The target is a carrier domain-containing protein from Saccharothrix, and its sequence may represent a single domain.

Target: MGTTPSPAELAGLISRCTGVAVTDRQLADPTTTFSDLGIDSLGLMGVLAELKRSHGVHRDVEMNTEHTPRELLAVLGQEVAR

Starting nanobody, numbered sequentially: QVQLQESGGGLVQAGGSLRLSCVASGRISSSDRMVWFRQAPGKERKFVAAISSLGIDYAESVKGRFTISRDNAKNTVHLQMNSLKPEDTAVYYCHSVAIRTGQKYWGKGTQVTVSS

All structures and outcomes are computed predictions, and none has been tested by experiment.

The first mutant carries I99Q in CDR3, where the binder's Ile99 packs on target His67 and forms a backbone hydrogen bond with Asn64. The edit is predicted to destabilize the complex relative to the parent sequence, meaning the best design so far. No reliable pose emerges. Glutamine retains the backbone groups, so the likelier loss is nonpolar packing on the histidine ring.

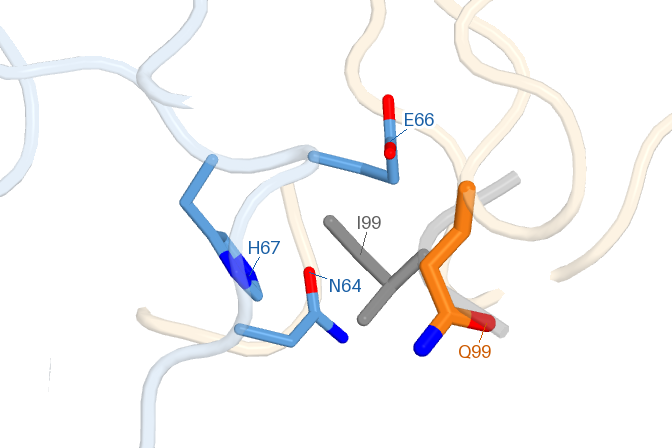
I99Q near target Asn64, Glu66 and His67, with the old side chain in gray, the new one in orange and target residues in blue. Here and below, any dashes link polar atoms that lie close in one sampled model; the text goes by what most predictions agree on, which may be fewer bonds.

S52Q and L54M together alter CDR2. Ser52 hydrogen-bonds to target Glu71, while Leu54 lies against target Met63, His67, Glu71 and Val75. The pair is predicted to be deleterious, and the binder cannot be placed with confidence. Either the longer polar residue or the unbranched hydrophobic one could be responsible.

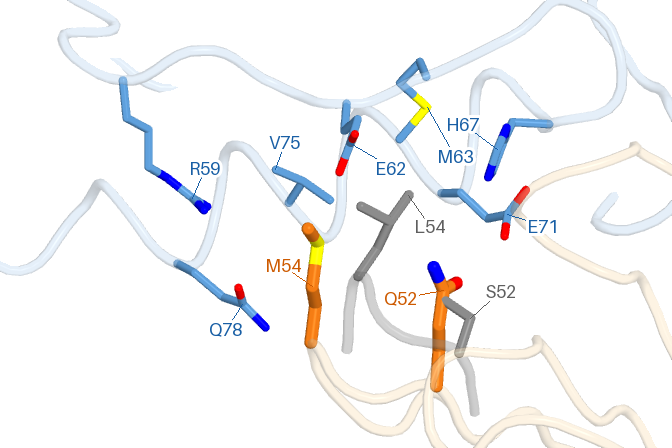
S52Q and L54M with target Arg59, Glu62, Met63, His67, Glu71, Val75 and Gln78.

D57N replaces a CDR2 aspartate that forms a salt bridge with target Arg70 and packs on Ala74. Destabilization is predicted, and the pose becomes uncertain. Asparagine is similar in size but neutral, which points to the negative charge as the useful feature.

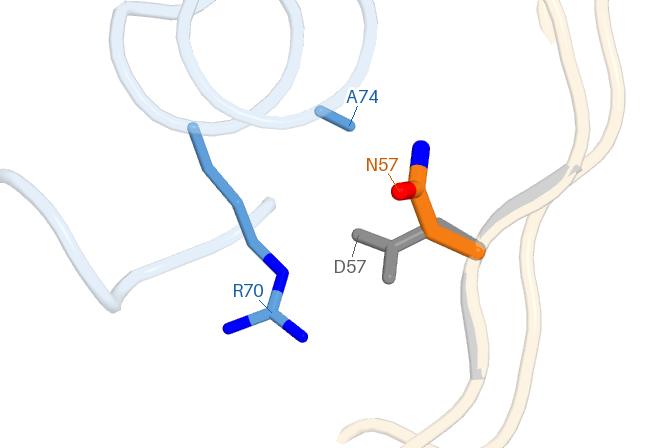
D57N laid onto the parent's pose, with target Arg70 and Ala74.

G55A adds a methyl group in CDR2, where Gly55 only grazes target Gln78. The change is predicted to be neutral and is not retained. Ala55 brushes target Ala74, Val75 and Gln78, while the binder's Arg33 stops packing on Glu71. A methyl group apparently fits here but adds little.

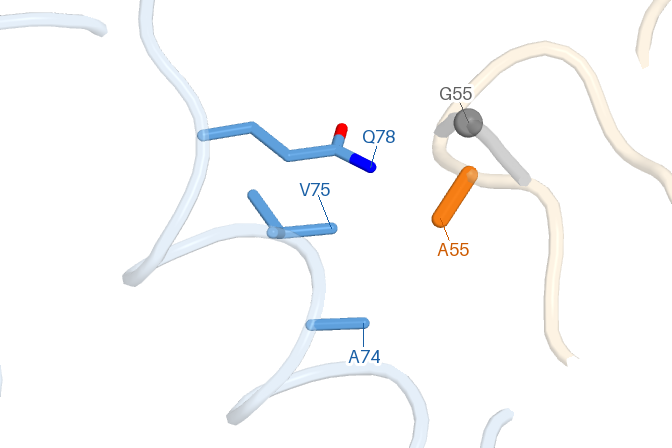
G55A beside target Ala74, Val75 and Gln78.

S52M exchanges the hydroxyl that bonds to target Glu71 for a long nonpolar side chain. This mutant is predicted to destabilize the complex and yields no dependable pose. Methionine cannot donate the hydrogen bond, and, like the glutamine tried earlier, it may be too large.

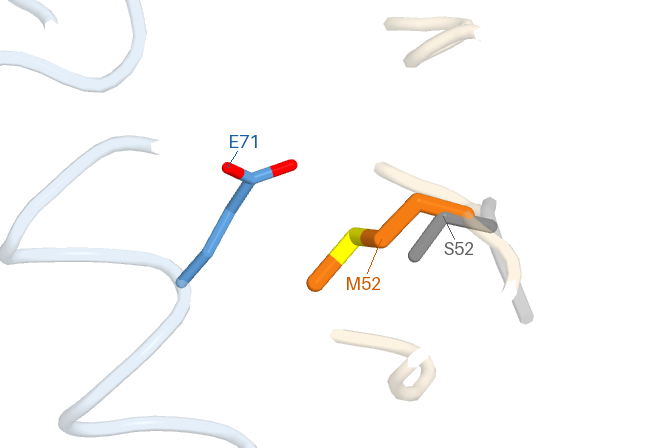
S52M beside target Glu71.

L54T shortens the leucine that contacts target Met63, His67, Glu71 and Val75. The predicted effect is deleterious, with the binding geometry unresolved. A smaller, more polar residue probably covers this patch less well.

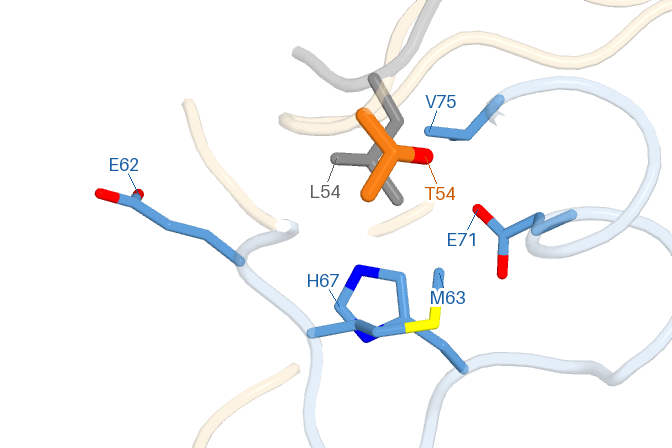
L54T with target Glu62, Met63, His67, Glu71 and Val75.

L54I puts an isomer of leucine against the same patch. It too is predicted to destabilize the complex, and no convincing placement is found. Isoleucine matches leucine in size and hydrophobicity, so shape seems to matter: both it and threonine branch next to the backbone. The parent sequence is still the starting design.

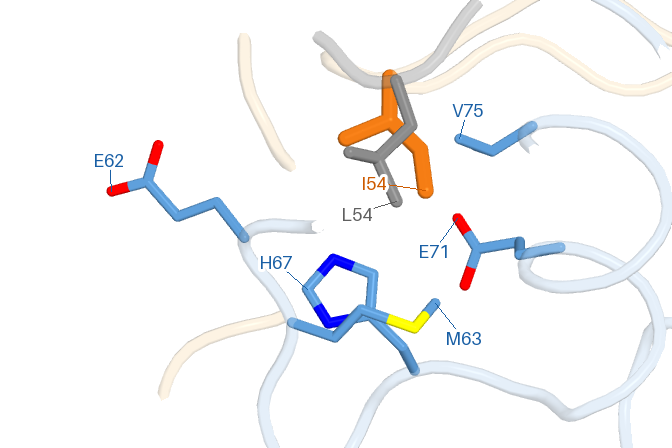
L54I with target Glu62, Met63, His67, Glu71 and Val75.

The next mutant combines I56L in CDR2 with G102N in CDR3. Ile56 makes a backbone hydrogen bond with target Gln78, and Gly102 has only marginal contact with target Glu66. The combination is predicted to be deleterious and leaves the pose in doubt. Either edit could alter its loop's conformation, but their effects cannot be separated.

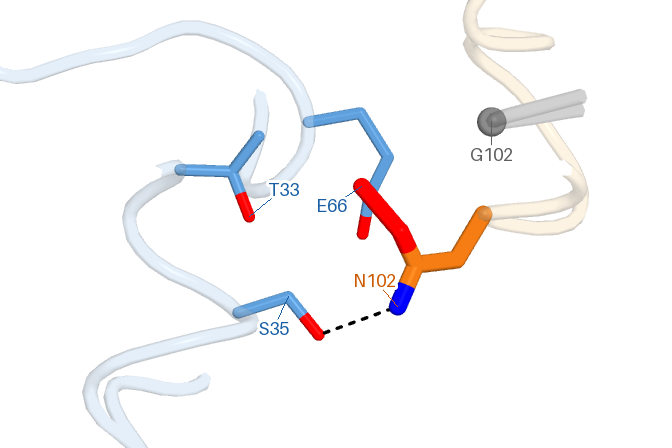
G102N near target Thr33, Ser35 and Glu66.

G55Q places a long polar side chain at the glycine that skims target Gln78. The edit is predicted to stabilize the complex and enters the parent sequence. Gln55 packs on target Arg70 and Ala74, and the pose shifts. The binder's Phe47 gains packing on Thr31, and its Asp57 on Pro30 and Arg70. In exchange, its Arg33 loses packing on Glu71, and its Phe37 on Pro30 and Thr31. Glutamine plausibly reaches a part of the target helix that alanine cannot, although the repositioning may also contribute.

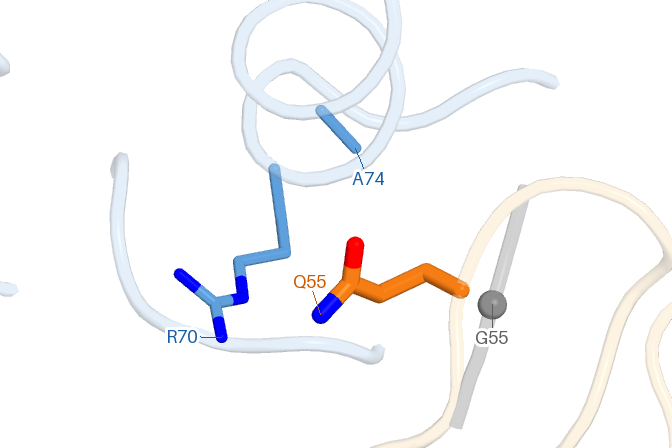
G55Q with target Arg70 and Ala74, the old binder laid onto the new pose.

I99N introduces a short amide where isoleucine rests on target His67 and bonds through the backbone to Asn64. A large destabilization is predicted, without a reliable pose. As with glutamine, a polar group is probably a poor substitute for hydrophobic contact with the ring.

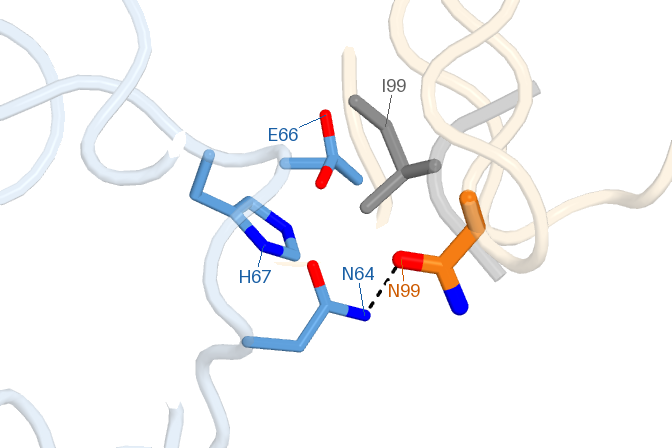
I99N near target Asn64, Glu66 and His67.

D57R reverses the charge of the aspartate, which now packs on target Pro30 and Arg70 and keeps its salt bridge to the latter. This is predicted to be strongly deleterious, and the model cannot settle on a placement. Repulsion from Arg70, together with added bulk, would explain a larger penalty than that of asparagine.

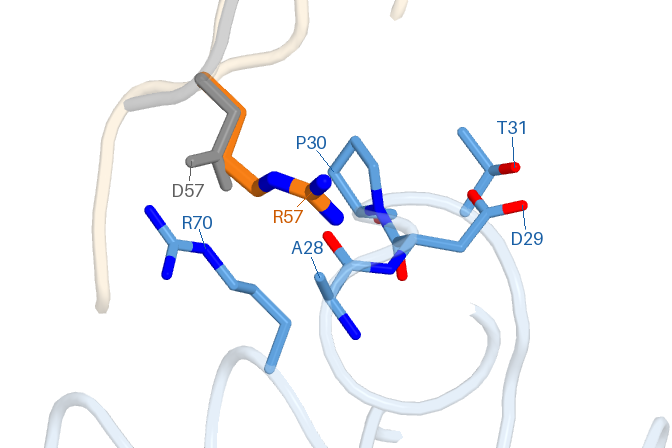
D57R laid onto the parent's pose, with target Ala28, Asp29, Pro30, Thr31 and Arg70.

G102R puts a positive charge at the glycine lying at the edge of target Glu66. The mutant is predicted to destabilize the complex. Arg102 does pack on Glu66 and form a salt bridge with it, but the binder's Gln55 loses its packing on Arg70, and its Ile99 that on His67. The exposed ion pair apparently does not repay these losses.

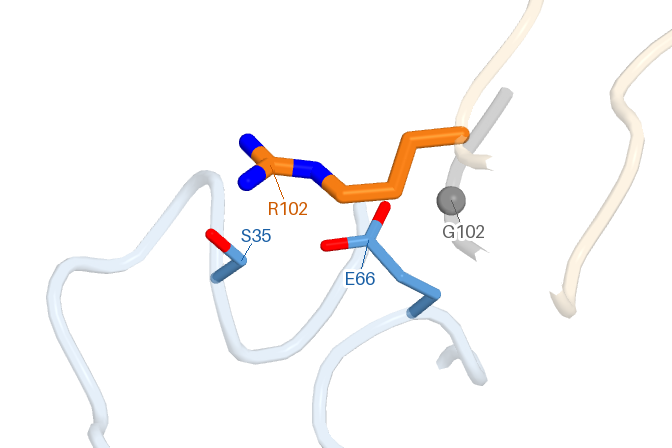
G102R near target Ser35 and Glu66.

G102K offers lysine at the same lightly touching position beside target Glu66. The prediction is again deleterious, this time with no trustworthy pose. The loop may need glycine's flexibility or small size more than a complementary charge.

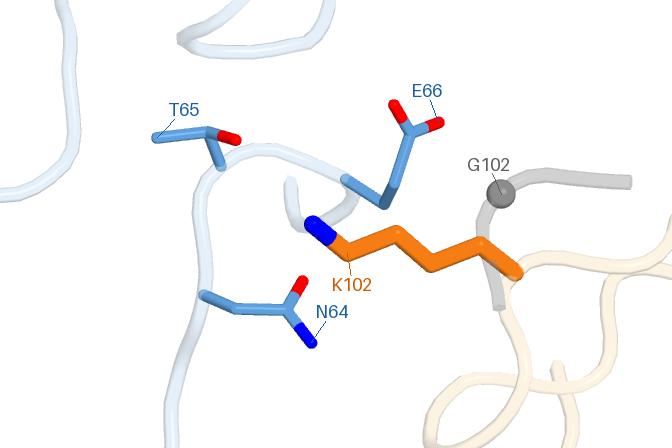
G102K near target Asn64, Thr65 and Glu66.

V97Y and G102H introduce rings at two CDR3 positions that each make only slight contact with target Glu66. Together they are predicted to destabilize the complex severely, and the binder's placement is uncertain. Crowding is possible, as is a cost of losing the glycine, but neither edit is isolated.

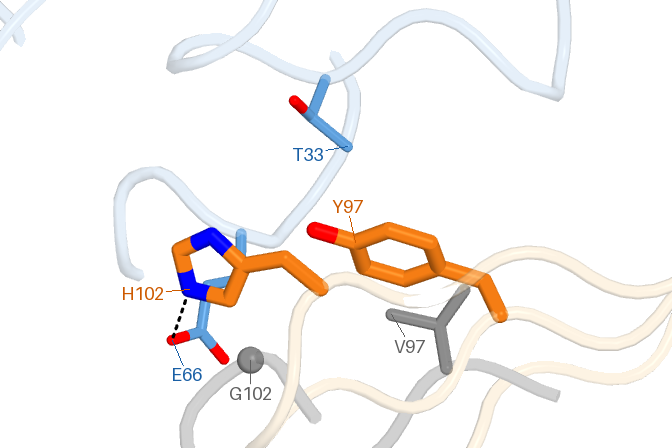
V97Y and G102H with target Thr33 and Glu66.

K104R changes a CDR3 lysine that paired with target Asp36 in the starting design but has no persistent contact in the current parent sequence. The edit is predicted to be beneficial and is carried forward. Arg104 forms salt bridges with both Asp36 and Glu66 of the target, and the binder's Phe37 regains packing on Thr31. The broad guanidinium group probably spans two carboxylates more readily than lysine's single amine.

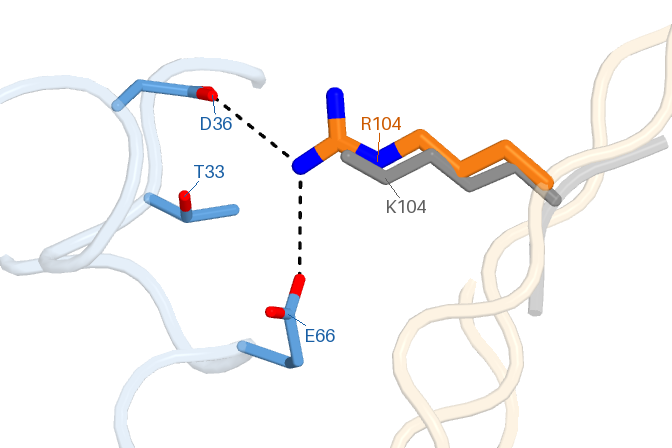
K104R with target Thr33, Asp36 and Glu66.

V97M and Q103A are made together in CDR3, where Val97 scarcely reaches target Glu66 and Gln103 has no lasting target contact. Stabilization is predicted, and both edits join the parent sequence. Met97 packs on target Thr31, whereas Ala103 remains without a steady partner. The reach of the flexible methionine is a plausible cause, though an indirect effect of Ala103 cannot be excluded.

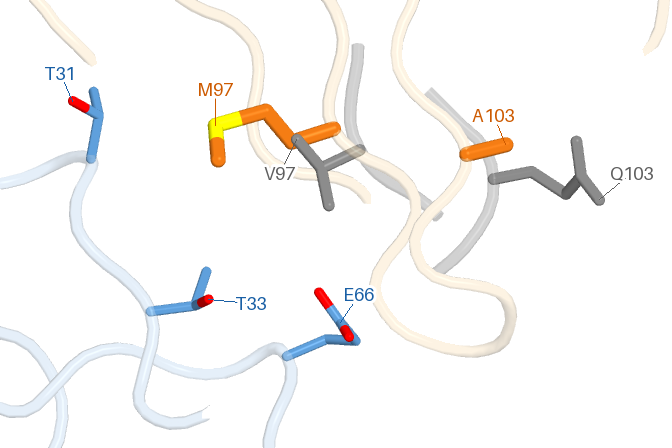
V97M and Q103A with target Thr31, Thr33 and Glu66.

Q55A trims the glutamine that packs on target Arg70 and Ala74. This edit is predicted to be deleterious and is not kept. Ala55 packs on Ala74 and Val75 instead, and the pose shifts. The binder's Arg33 trades a hydrogen bond to the Glu66 backbone for one to the Pro30 backbone and regains packing on Glu71. Its Phe37 picks up Pro30, while its Val35 and Phe47 lose Thr31. Alanine's earlier neutrality against glycine fits the inference that the benefit at this position requires a longer side chain.

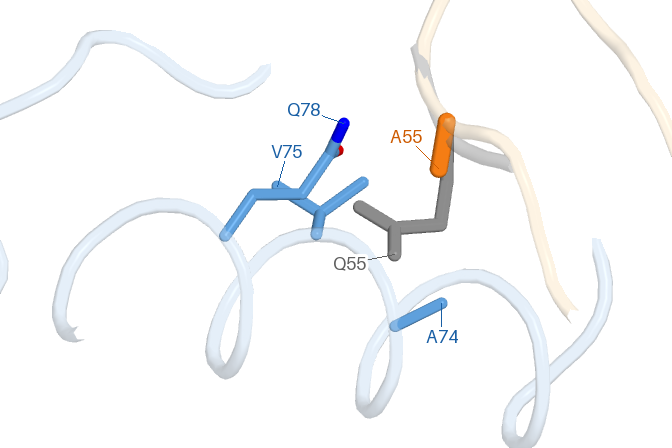
Q55A with target Ala74, Val75 and Gln78, the old binder laid onto the new pose.

The best design carries G55Q, V97M, Q103A and K104R. It is predicted to form a far more stable complex than the starting nanobody, with moderate confidence in the modelled interface.

Final sequence: QVQLQESGGGLVQAGGSLRLSCVASGRISSSDRMVWFRQAPGKERKFVAAISSLQIDYAESVKGRFTISRDNAKNTVHLQMNSLKPEDTAVYYCHSMAIRTGARYWGKGTQVTVSS

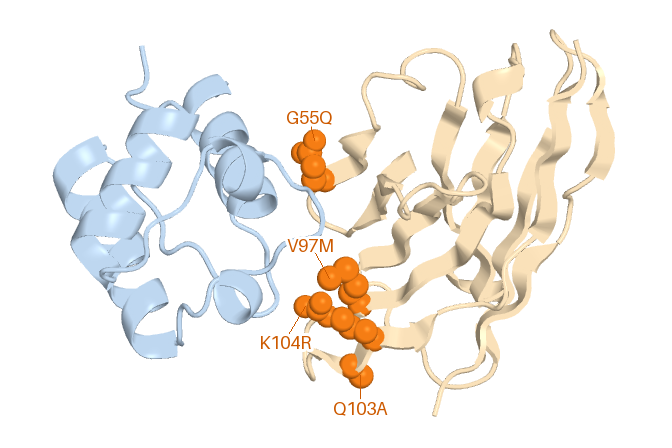
The final complex, with the target in pale blue, the binder in pale orange and side chains that differ from the start as orange spheres.

Against this target, the predictions favor a binder that combines matched charges with closely fitted packing. Along the target helix bearing Arg70 and Glu71, they favor an acidic residue at binder position 57 for Arg70, and Arg33 and the small hydroxyl of Ser52 for Glu71. Leucine suits position 54, against Glu71 and Val75, and glutamine at 55 reaches Arg70 and Ala74. On the target's loops, the binder's hydrophobic Ile99 covers His67, its Val35, Phe37, Phe47 and Met97 gather around Thr31, and its Arg104 links Glu66 with the nearby helical Asp36.

The predictions disfavor polar amides at binder position 99, larger residues at 52, threonine or isoleucine at 54, shortening Gln55, and removing or reversing the charge at 57. Position 102 appears best left as glycine, since even a new salt bridge there comes at the expense of packing elsewhere.